Researcher: The surface this binder covers combines a helix, the neighbouring strands and nearby loops of a GNAT family acetyltransferase from Polaribacter. The binder is a minibinder of 63 residues.

The target sequence, possibly one domain of the protein: MKIRLSKIEDIPEIMIIINDAKTYLASLKIDQWQNGYPNAEQVENDINNGESYVVVNDENQIMATSMFTLRKEPTYKEVIDGNWVISEDDIYGVIHRMAIKKEHRKLGLATLLFDEFHQQLKKKTYKV

The starting binder: MKKLTKAEKLMKKAAEEILKPVEKDGVMADNIEFNSKGNLQIFDKKGKLLYAFSGDDADPVEN

Predicted starting complex, target first:
């Protein structure tokens, strides 16, 4: 298994995974992702920005997908009365739209993706 | 190159707990934000803070 940036050609396969996740959430009466989002346009934008990732097997079949990006502006500065603040020189990572193909659940793919994204953040931080 | 700090190790452990439902259910609809200082936050799609963890504190912040 390896993690790579998504390609435009991956969109049909990524959308199958996302749409299965939407159906699963609906079966649990969870209303997240039930308004058409995420759609193929969102995935295309993530790919064009270099922020979409997939986990692939040795046959290059997609097992999971996620968006990851780095940001500099804090989003949490004022929530905890100033006690916990991301400083102006902090870079932080954002992970969203993570989905795992039904056949590949319980294999630790979510943890694998988080660990990769954590390493990318540390690599960026050390290079500054 | 430094190893993970104590705060980062604690954040990673918290993330693993948060991700267990994702491993089971195959979907994470919320946003995770985290930094290199061992801080992690989860937001819903409307930007509401659902969970916050600081490795320096070692305790989750209650909402």
């Amino acid at each position: 298994m390896k993690i790579r940036l998504s390609k435009i050609e991956d969109i049909p396969e990524i959308m199958i995974i996302i749409n299965d996740a939407k159906t699963y959430l609906a079966s649990l009466k969870i209303d997240q992702w039930q308004n058409g989002y995420p759609n193929a346009e969102q995935v295309e934008n993530d790919i064009n920005n270099g922020e979409s990732y997939v986990v692939v097997n040795d046959e290059n079949q997609i097992m999971a997908t996620s968006m990851f990006t780095l940001r500099k502006e804090p989003t949490y500065k004022e929530v905890i009365d100033g006690n916990w603040v991301i400083s102006e020189d902090d870079i932080y990572g954002v992970i969203h739209r993570m989905a795992i193909k039904k056949e590949h659940r319980k294999l630790g793919l979510a943890t694998l993706l988080f660990d990769e994204f954590h390493q990318q953040l540390k690599k960026k931080t050390y290079k500054v | 190159m430094k190893k993970l700090t104590k705060a980062e190790k604690l954040m990673k452990k918290a993330a693993e707990e948060i991700l267990k439902p994702v491993e089971k259910d195959g979907v994470m609809a919320d946003n995770i934000e985290f930094n290199s200082k061992g801080n992690l936050q989860i937001f819903d799609k409307k930007g509401k803070l659902l969970y916050a963890f600081s490795g320096d504190d070692a305790d989750p912040v209650e909402n």

How do they fit together?

Modeller: Every structure and binding outcome here is computed rather than measured. The binder's first helix lies against target A110, F114 and H118, while its first strand and the preceding loop form backbone hydrogen bonds with target G93, I95 and M98. Each variant is compared with the incumbent, the best design so far, and only an improvement is carried forward.

Researcher: Where does the variant with A to K at position 29 land relative to the starting design?

Modeller: Far below it in predicted binding. Binder A29, in the first strand, rests against target Q32 and W33, and with lysine no reliable pose emerges. A long, charged side chain may not fit where a methyl group does.

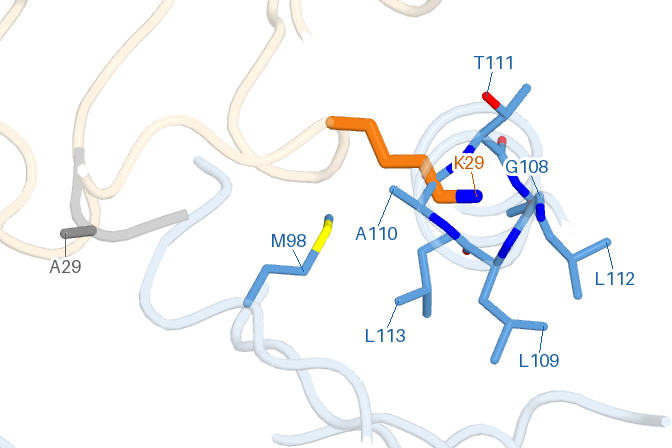
A to K at position 29, overlaid on the earlier pose, with the old side chain gray, the new one orange, and target M98 and G108 through L113 blue. Dashes in these pictures mark polar contacts in a single prediction; a bond that most other predictions lack is treated as absent in the text.

Researcher: True or false: Q to N at position 41 weakens binding.

Modeller: False; predicted binding barely shifts. Neither amide makes a lasting target contact from this second-strand position, so shortening it probably costs little.

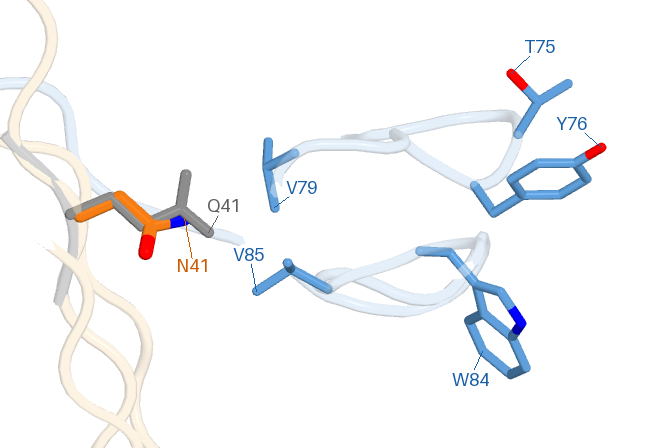
Q to N at position 41, with target Y76, W84 and V85.

Researcher: Does A to S at position 15 make this a weaker binder?

Modeller: Yes, it is predicted to be much weaker. Binder A15 sits in the helix against target F114, and the serine variant has no dependable pose. A hydroxyl may be costly to bury against an aromatic ring, and serine also favors helices less.

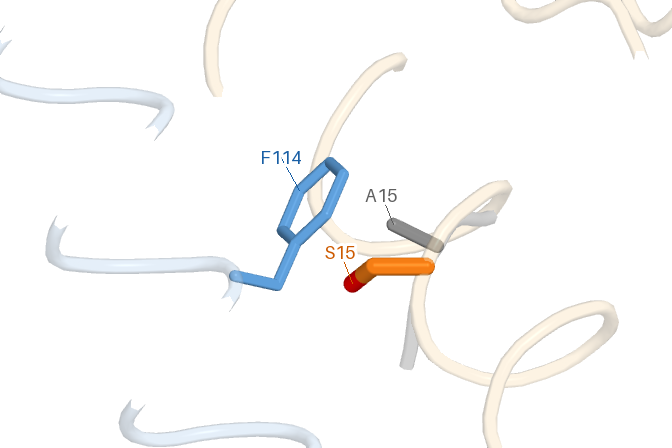
A to S at position 15, with target F114.

Researcher: Would N to H at position 35 count as affinity maturation?

Modeller: No, it erodes predicted affinity. Histidine keeps this strand position's contact with target Y92 and adds a hydrogen bond to target D90. Binder S36 gains a backbone bond too, but binder L40 leaves target F114. That lost hydrophobic contact may outweigh the polar gains.

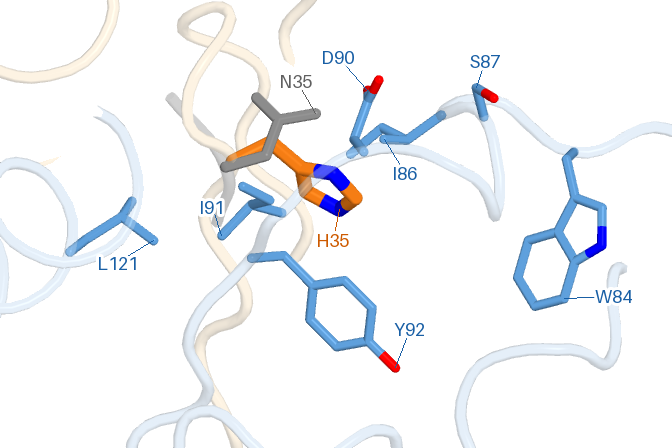
N to H at position 35, with target D90, I91 and Y92.

Researcher: Evaluate the effect of E to Y at position 23 on affinity.

Modeller: Predicted affinity decreases. Binder E23, late in the helix, hydrogen-bonds to the target backbone at K106 and from G108 through T111. Tyrosine holds no steady contact, the pose shifts, and binder E8 loses its salt bridge to target K122. A carboxylate probably suits the exposed backbone amides where the target helix begins.

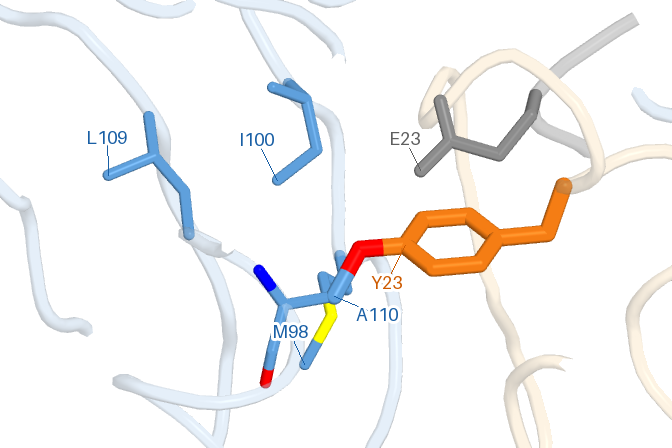
E to Y at position 23, with the old binder overlaid on the new pose beside target M98, I100, L109 and A110.

Researcher: Is L to V at position 4 an upgrade over the incumbent?

Modeller: No, it is a predicted downgrade. Binder L4, in the opening loop, lies against target H118 and K122, whereas valine only grazes K122. The shorter side chain seems to lack the reach, and new hydrogen bonds elsewhere do not compensate.

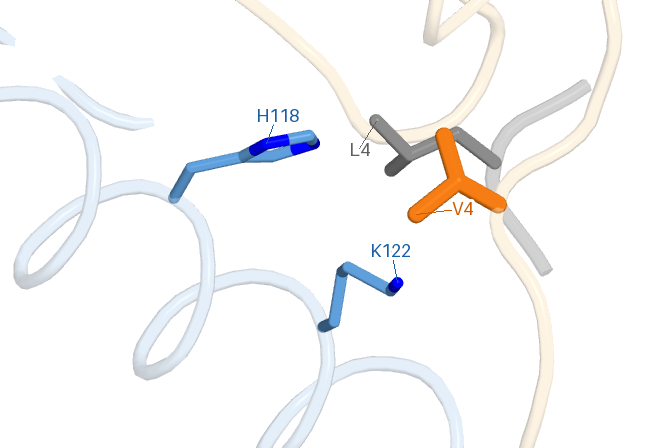
L to V at position 4, with target H118 and K122.

Researcher: Where does K to S at position 37 land relative to the incumbent?

Modeller: On par, as modelled. The binder loop loses its salt bridge to target D90, and serine finds no replacement. That suggests the bridge contributes little, as is common for charge pairs exposed to water.

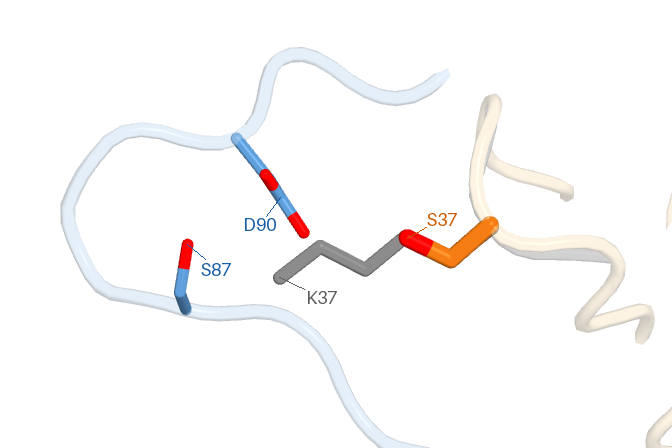
K to S at position 37, with target S87 and D90.

Researcher: True or false: K to Q at position 2 weakens binding.

Modeller: False; computed binding hardly moves. Lysine in the binder's opening loop only brushes target K122 and Y126. Glutamine settles against both, and its backbone bonds to target Q119, yet these added contacts bring no clear benefit.

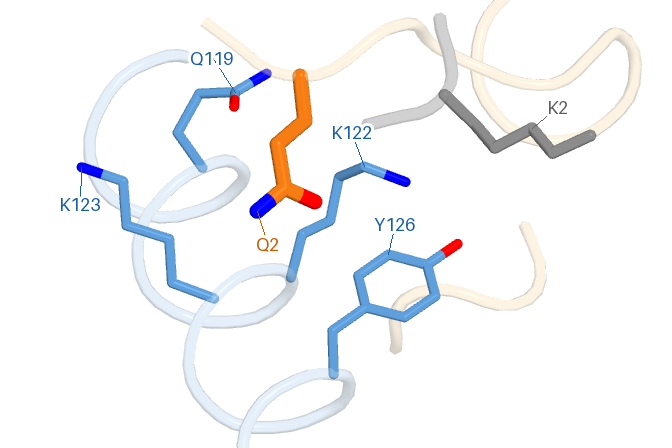
K to Q at position 2, with the old binder overlaid on the new pose beside target Q119, K122, K123 and Y126.

Researcher: Does N to D at position 35 make the binder weaker?

Modeller: No, predicted binding is essentially unchanged. Packing against target Y92 gives way to glancing contacts with target I91, Y92, H118 and L121. Aspartate is close to asparagine in size, which may be why it is tolerated better than histidine.

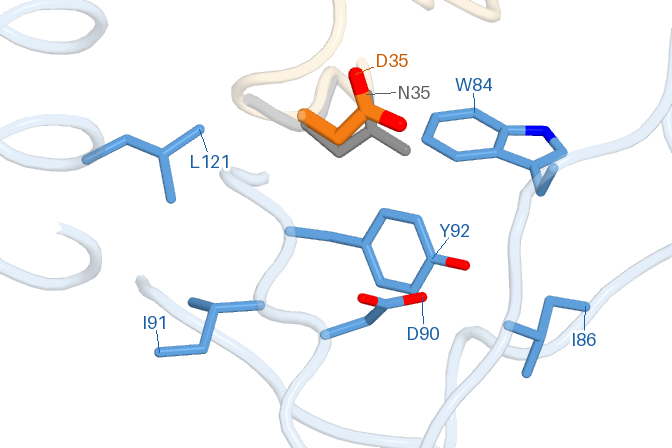
N to D at position 35, with target I91, Y92 and L121.

Researcher: Would M to E at position 11 be an affinity-maturing change?

Modeller: No, it sharply erodes predicted affinity. Binder M11 presses from the helix onto target H118. Glutamate merely skims target H118 and K122, and binder L4 also loses K122. This patch appears to need nonpolar packing that a carboxylate cannot supply.

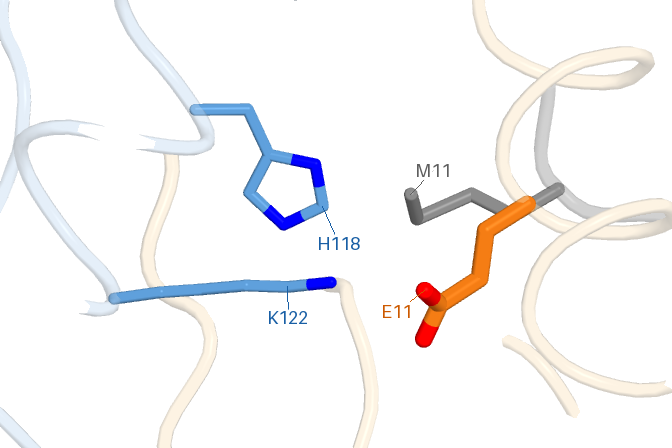
M to E at position 11, with the old binder overlaid on the new pose beside target H118 and K122.

Researcher: How does M to E at position 1 affect affinity?

Modeller: There is no discernible effect in the prediction. Neither residue at the binder's tip holds on to the target. Elsewhere the second strand gains packing and binder N31 loses a hydrogen bond to target H96, with no evident net effect.

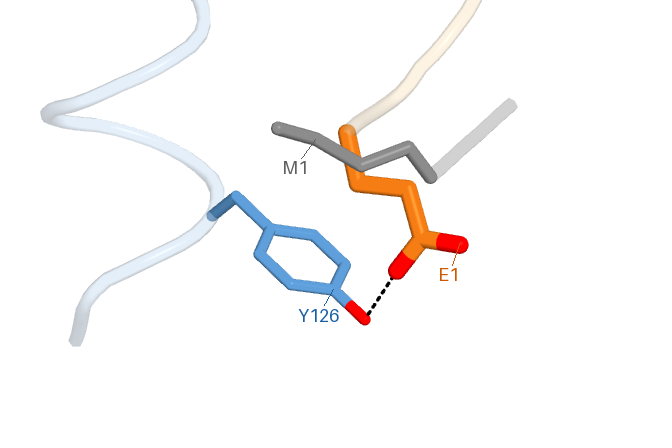
M to E at position 1, with target Y126.

Researcher: Is K to E at position 37 an upgrade?

Modeller: No, it is modelled as a sideways move. The salt bridge to target D90 disappears and glutamate has no stable partner. Together with the serine variant, this suggests that charge matters little at this loop position.

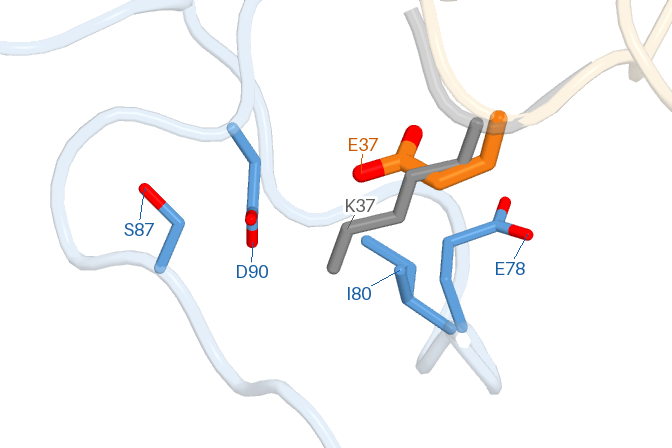
K to E at position 37, with target E78, I80, S87 and D90.

Researcher: Where does E to L at position 23 land against the incumbent?

Modeller: Below it in predicted binding. Leucine loses glutamate's hydrogen bonds to the target backbone, the pose shifts, and salt bridges to target D115 and K122 break. As with tyrosine, the likely cause is the missing carboxylate at the start of the target helix.

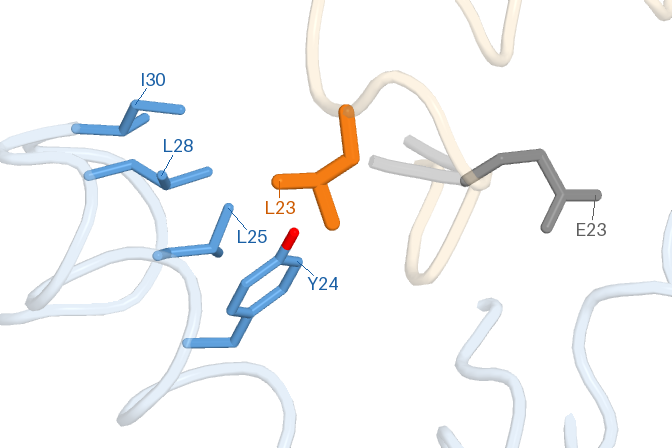
E to L at position 23, with the old binder overlaid on the new pose beside target Y24, L25, L28 and I30.

Researcher: True or false: V to P at position 22 weakens binding.

Modeller: True, binding is expected to be far weaker. Binder V22 nestles against target M98 and A110, while the proline variant cannot be placed with confidence. Proline lacks a backbone amide hydrogen and may distort the helix right beside binder E23.

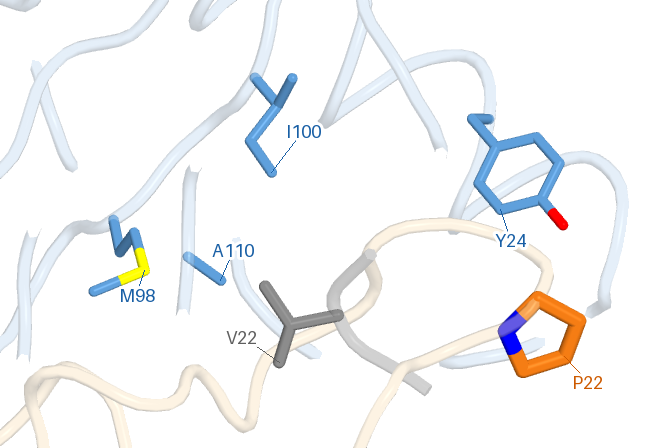
V to P at position 22, overlaid on the earlier pose, with target Y24, M98, I100 and A110.

Researcher: Does K to F at position 2 make the binder weaker?

Modeller: No, it is predicted to be stronger, and this variant becomes the incumbent. Where lysine only brushes target K122 and Y126, phenylalanine lies against both, plus target Q119 and K123, and its backbone bonds to Q119. Glutamine makes that bond without benefit, so the gain plausibly comes from the ring's broader nonpolar packing against the tyrosine and the lysines' carbon chains.

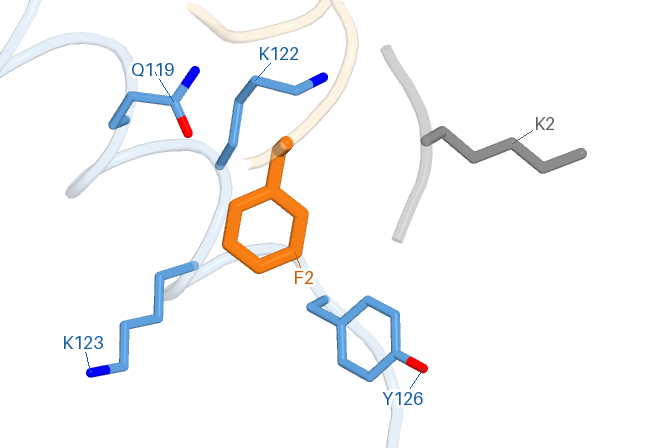
K to F at position 2, with the old binder overlaid on the new pose beside target Q119, K122, K123 and Y126.

Researcher: With binder F2 in place, would K to E at position 37 mature affinity?

Modeller: No, predicted affinity stays flat. The salt bridge to target D90 goes, and glutamate sits near the like charge of target D89. Even that seems tolerable in this loop, and the incumbent keeps its lysine.

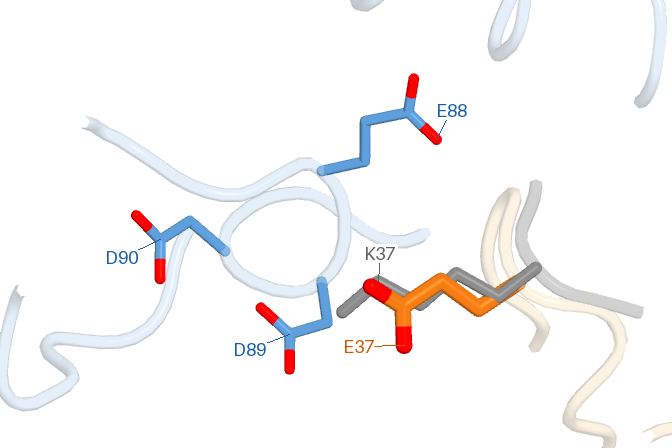
K to E at position 37, with target E88, D89 and D90.

Researcher: Evaluate the effect of S to L at position 54.

Modeller: Computed affinity shows no discernible change. Serine in the binder's third strand grazes target V85, and leucine grazes target N83 instead. The added hydrophobic bulk apparently finds little to settle against.

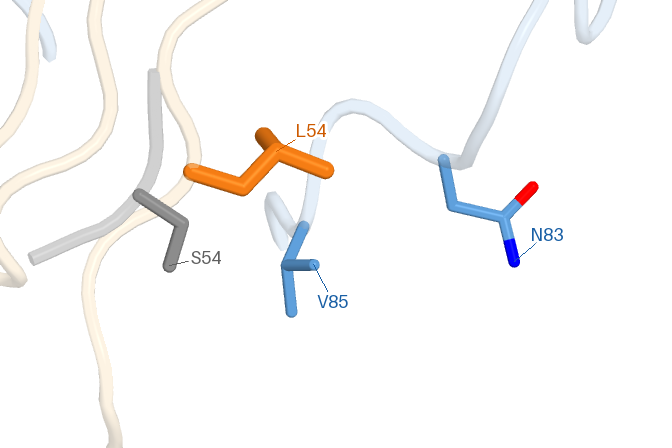
S to L at position 54, with target N83 and V85.

Researcher: Is E to D at position 23 an upgrade over the incumbent?

Modeller: Yes, a large predicted upgrade, and it joins F2 in the new incumbent. Glutamate bonds to the backbone of target L109, A110 and T111, whereas aspartate bonds to that of target K106, G108 and L109. Unlike tyrosine and leucine it keeps the carboxylate, and its shorter reach may seat the binder better against this loop.

The neighbours rearrange too: binder M28 gains target R97, while binder D25 and G26 lose hydrogen bonds to target Y24 and I100, respectively. The benefit may therefore not be purely local.

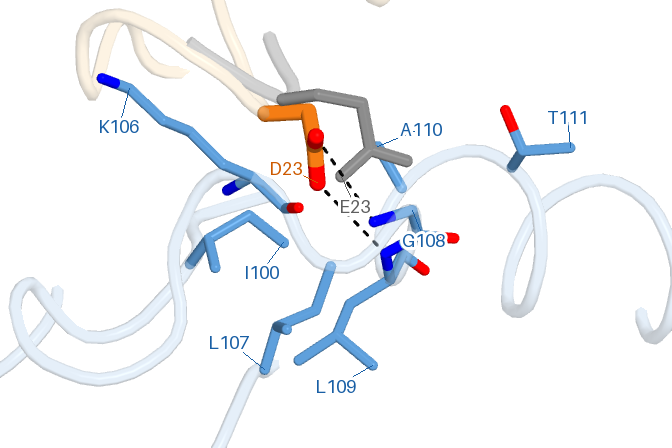
E to D at position 23, with target I100 and K106 through T111.

Researcher: Where does F to M at position 34 land relative to that incumbent?

Modeller: Far below it in predicted binding. From the first strand, binder F34 fills a pocket lined by target F68, G93, I95, F114, F117, H118 and L121. Methionine keeps the backbone bond to target G93 but loses packing against F68, G93 and I95, and binder A29 loses its backbone pairing with target R97. A slim, flexible chain probably cannot fill the space as the ring does.

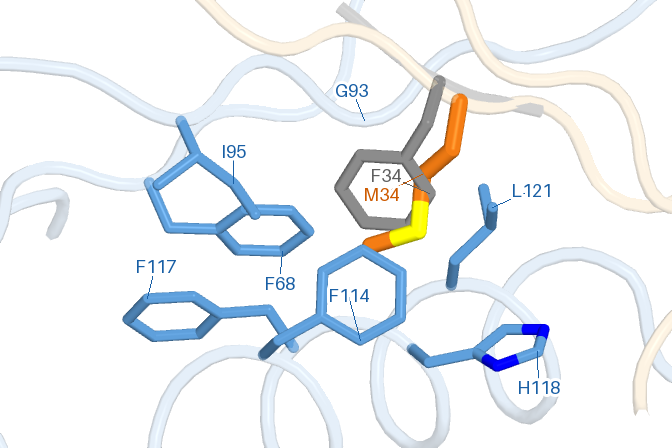
F to M at position 34, with target F68, I95, F114, F117 and L121.

Researcher: Which design is best overall?

Modeller: The one combining K to F at position 2 with E to D at position 23. It is predicted to bind far better than the start, with a confidently modelled interface.

Its sequence is: MFKLTKAEKLMKKAAEEILKPVDKDGVMADNIEFNSKGNLQIFDKKGKLLYAFSGDDADPVEN

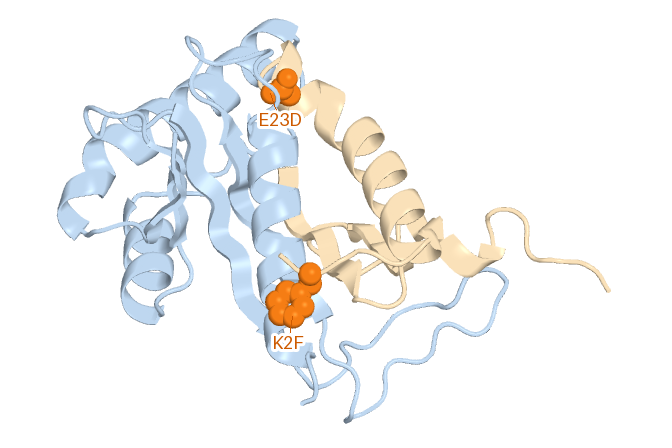
The whole final complex, with the target pale blue, the binder pale orange, and the changed binder side chains F2 and D23 as orange spheres.

Researcher: What does this target want from a binder?

Modeller: The predictions favor an aromatic ring at binder position 34 for the hydrophobic pocket, another at position 2 against target K122 and Y126, and a carboxylate at position 23, preferably aspartate, for the target backbone around G108. They also favor nonpolar side chains of suitable size: binder L4 and M11 against target H118, A15 against target F114, and V22 against target M98 and A110. The binder's first strand pairs with the target backbone between G93 and M98, with alanine much preferred over lysine at binder position 29.

They disfavor polar replacements at binder positions 11 and 15, proline at 22, a shorter side chain at 4, tyrosine or leucine at 23, methionine at 34 and histidine at 35. Positions 1, 37, 41 and 54 tolerate the changes tried, and an extra hydrogen bond or salt bridge at the rim does not by itself signal stronger predicted binding.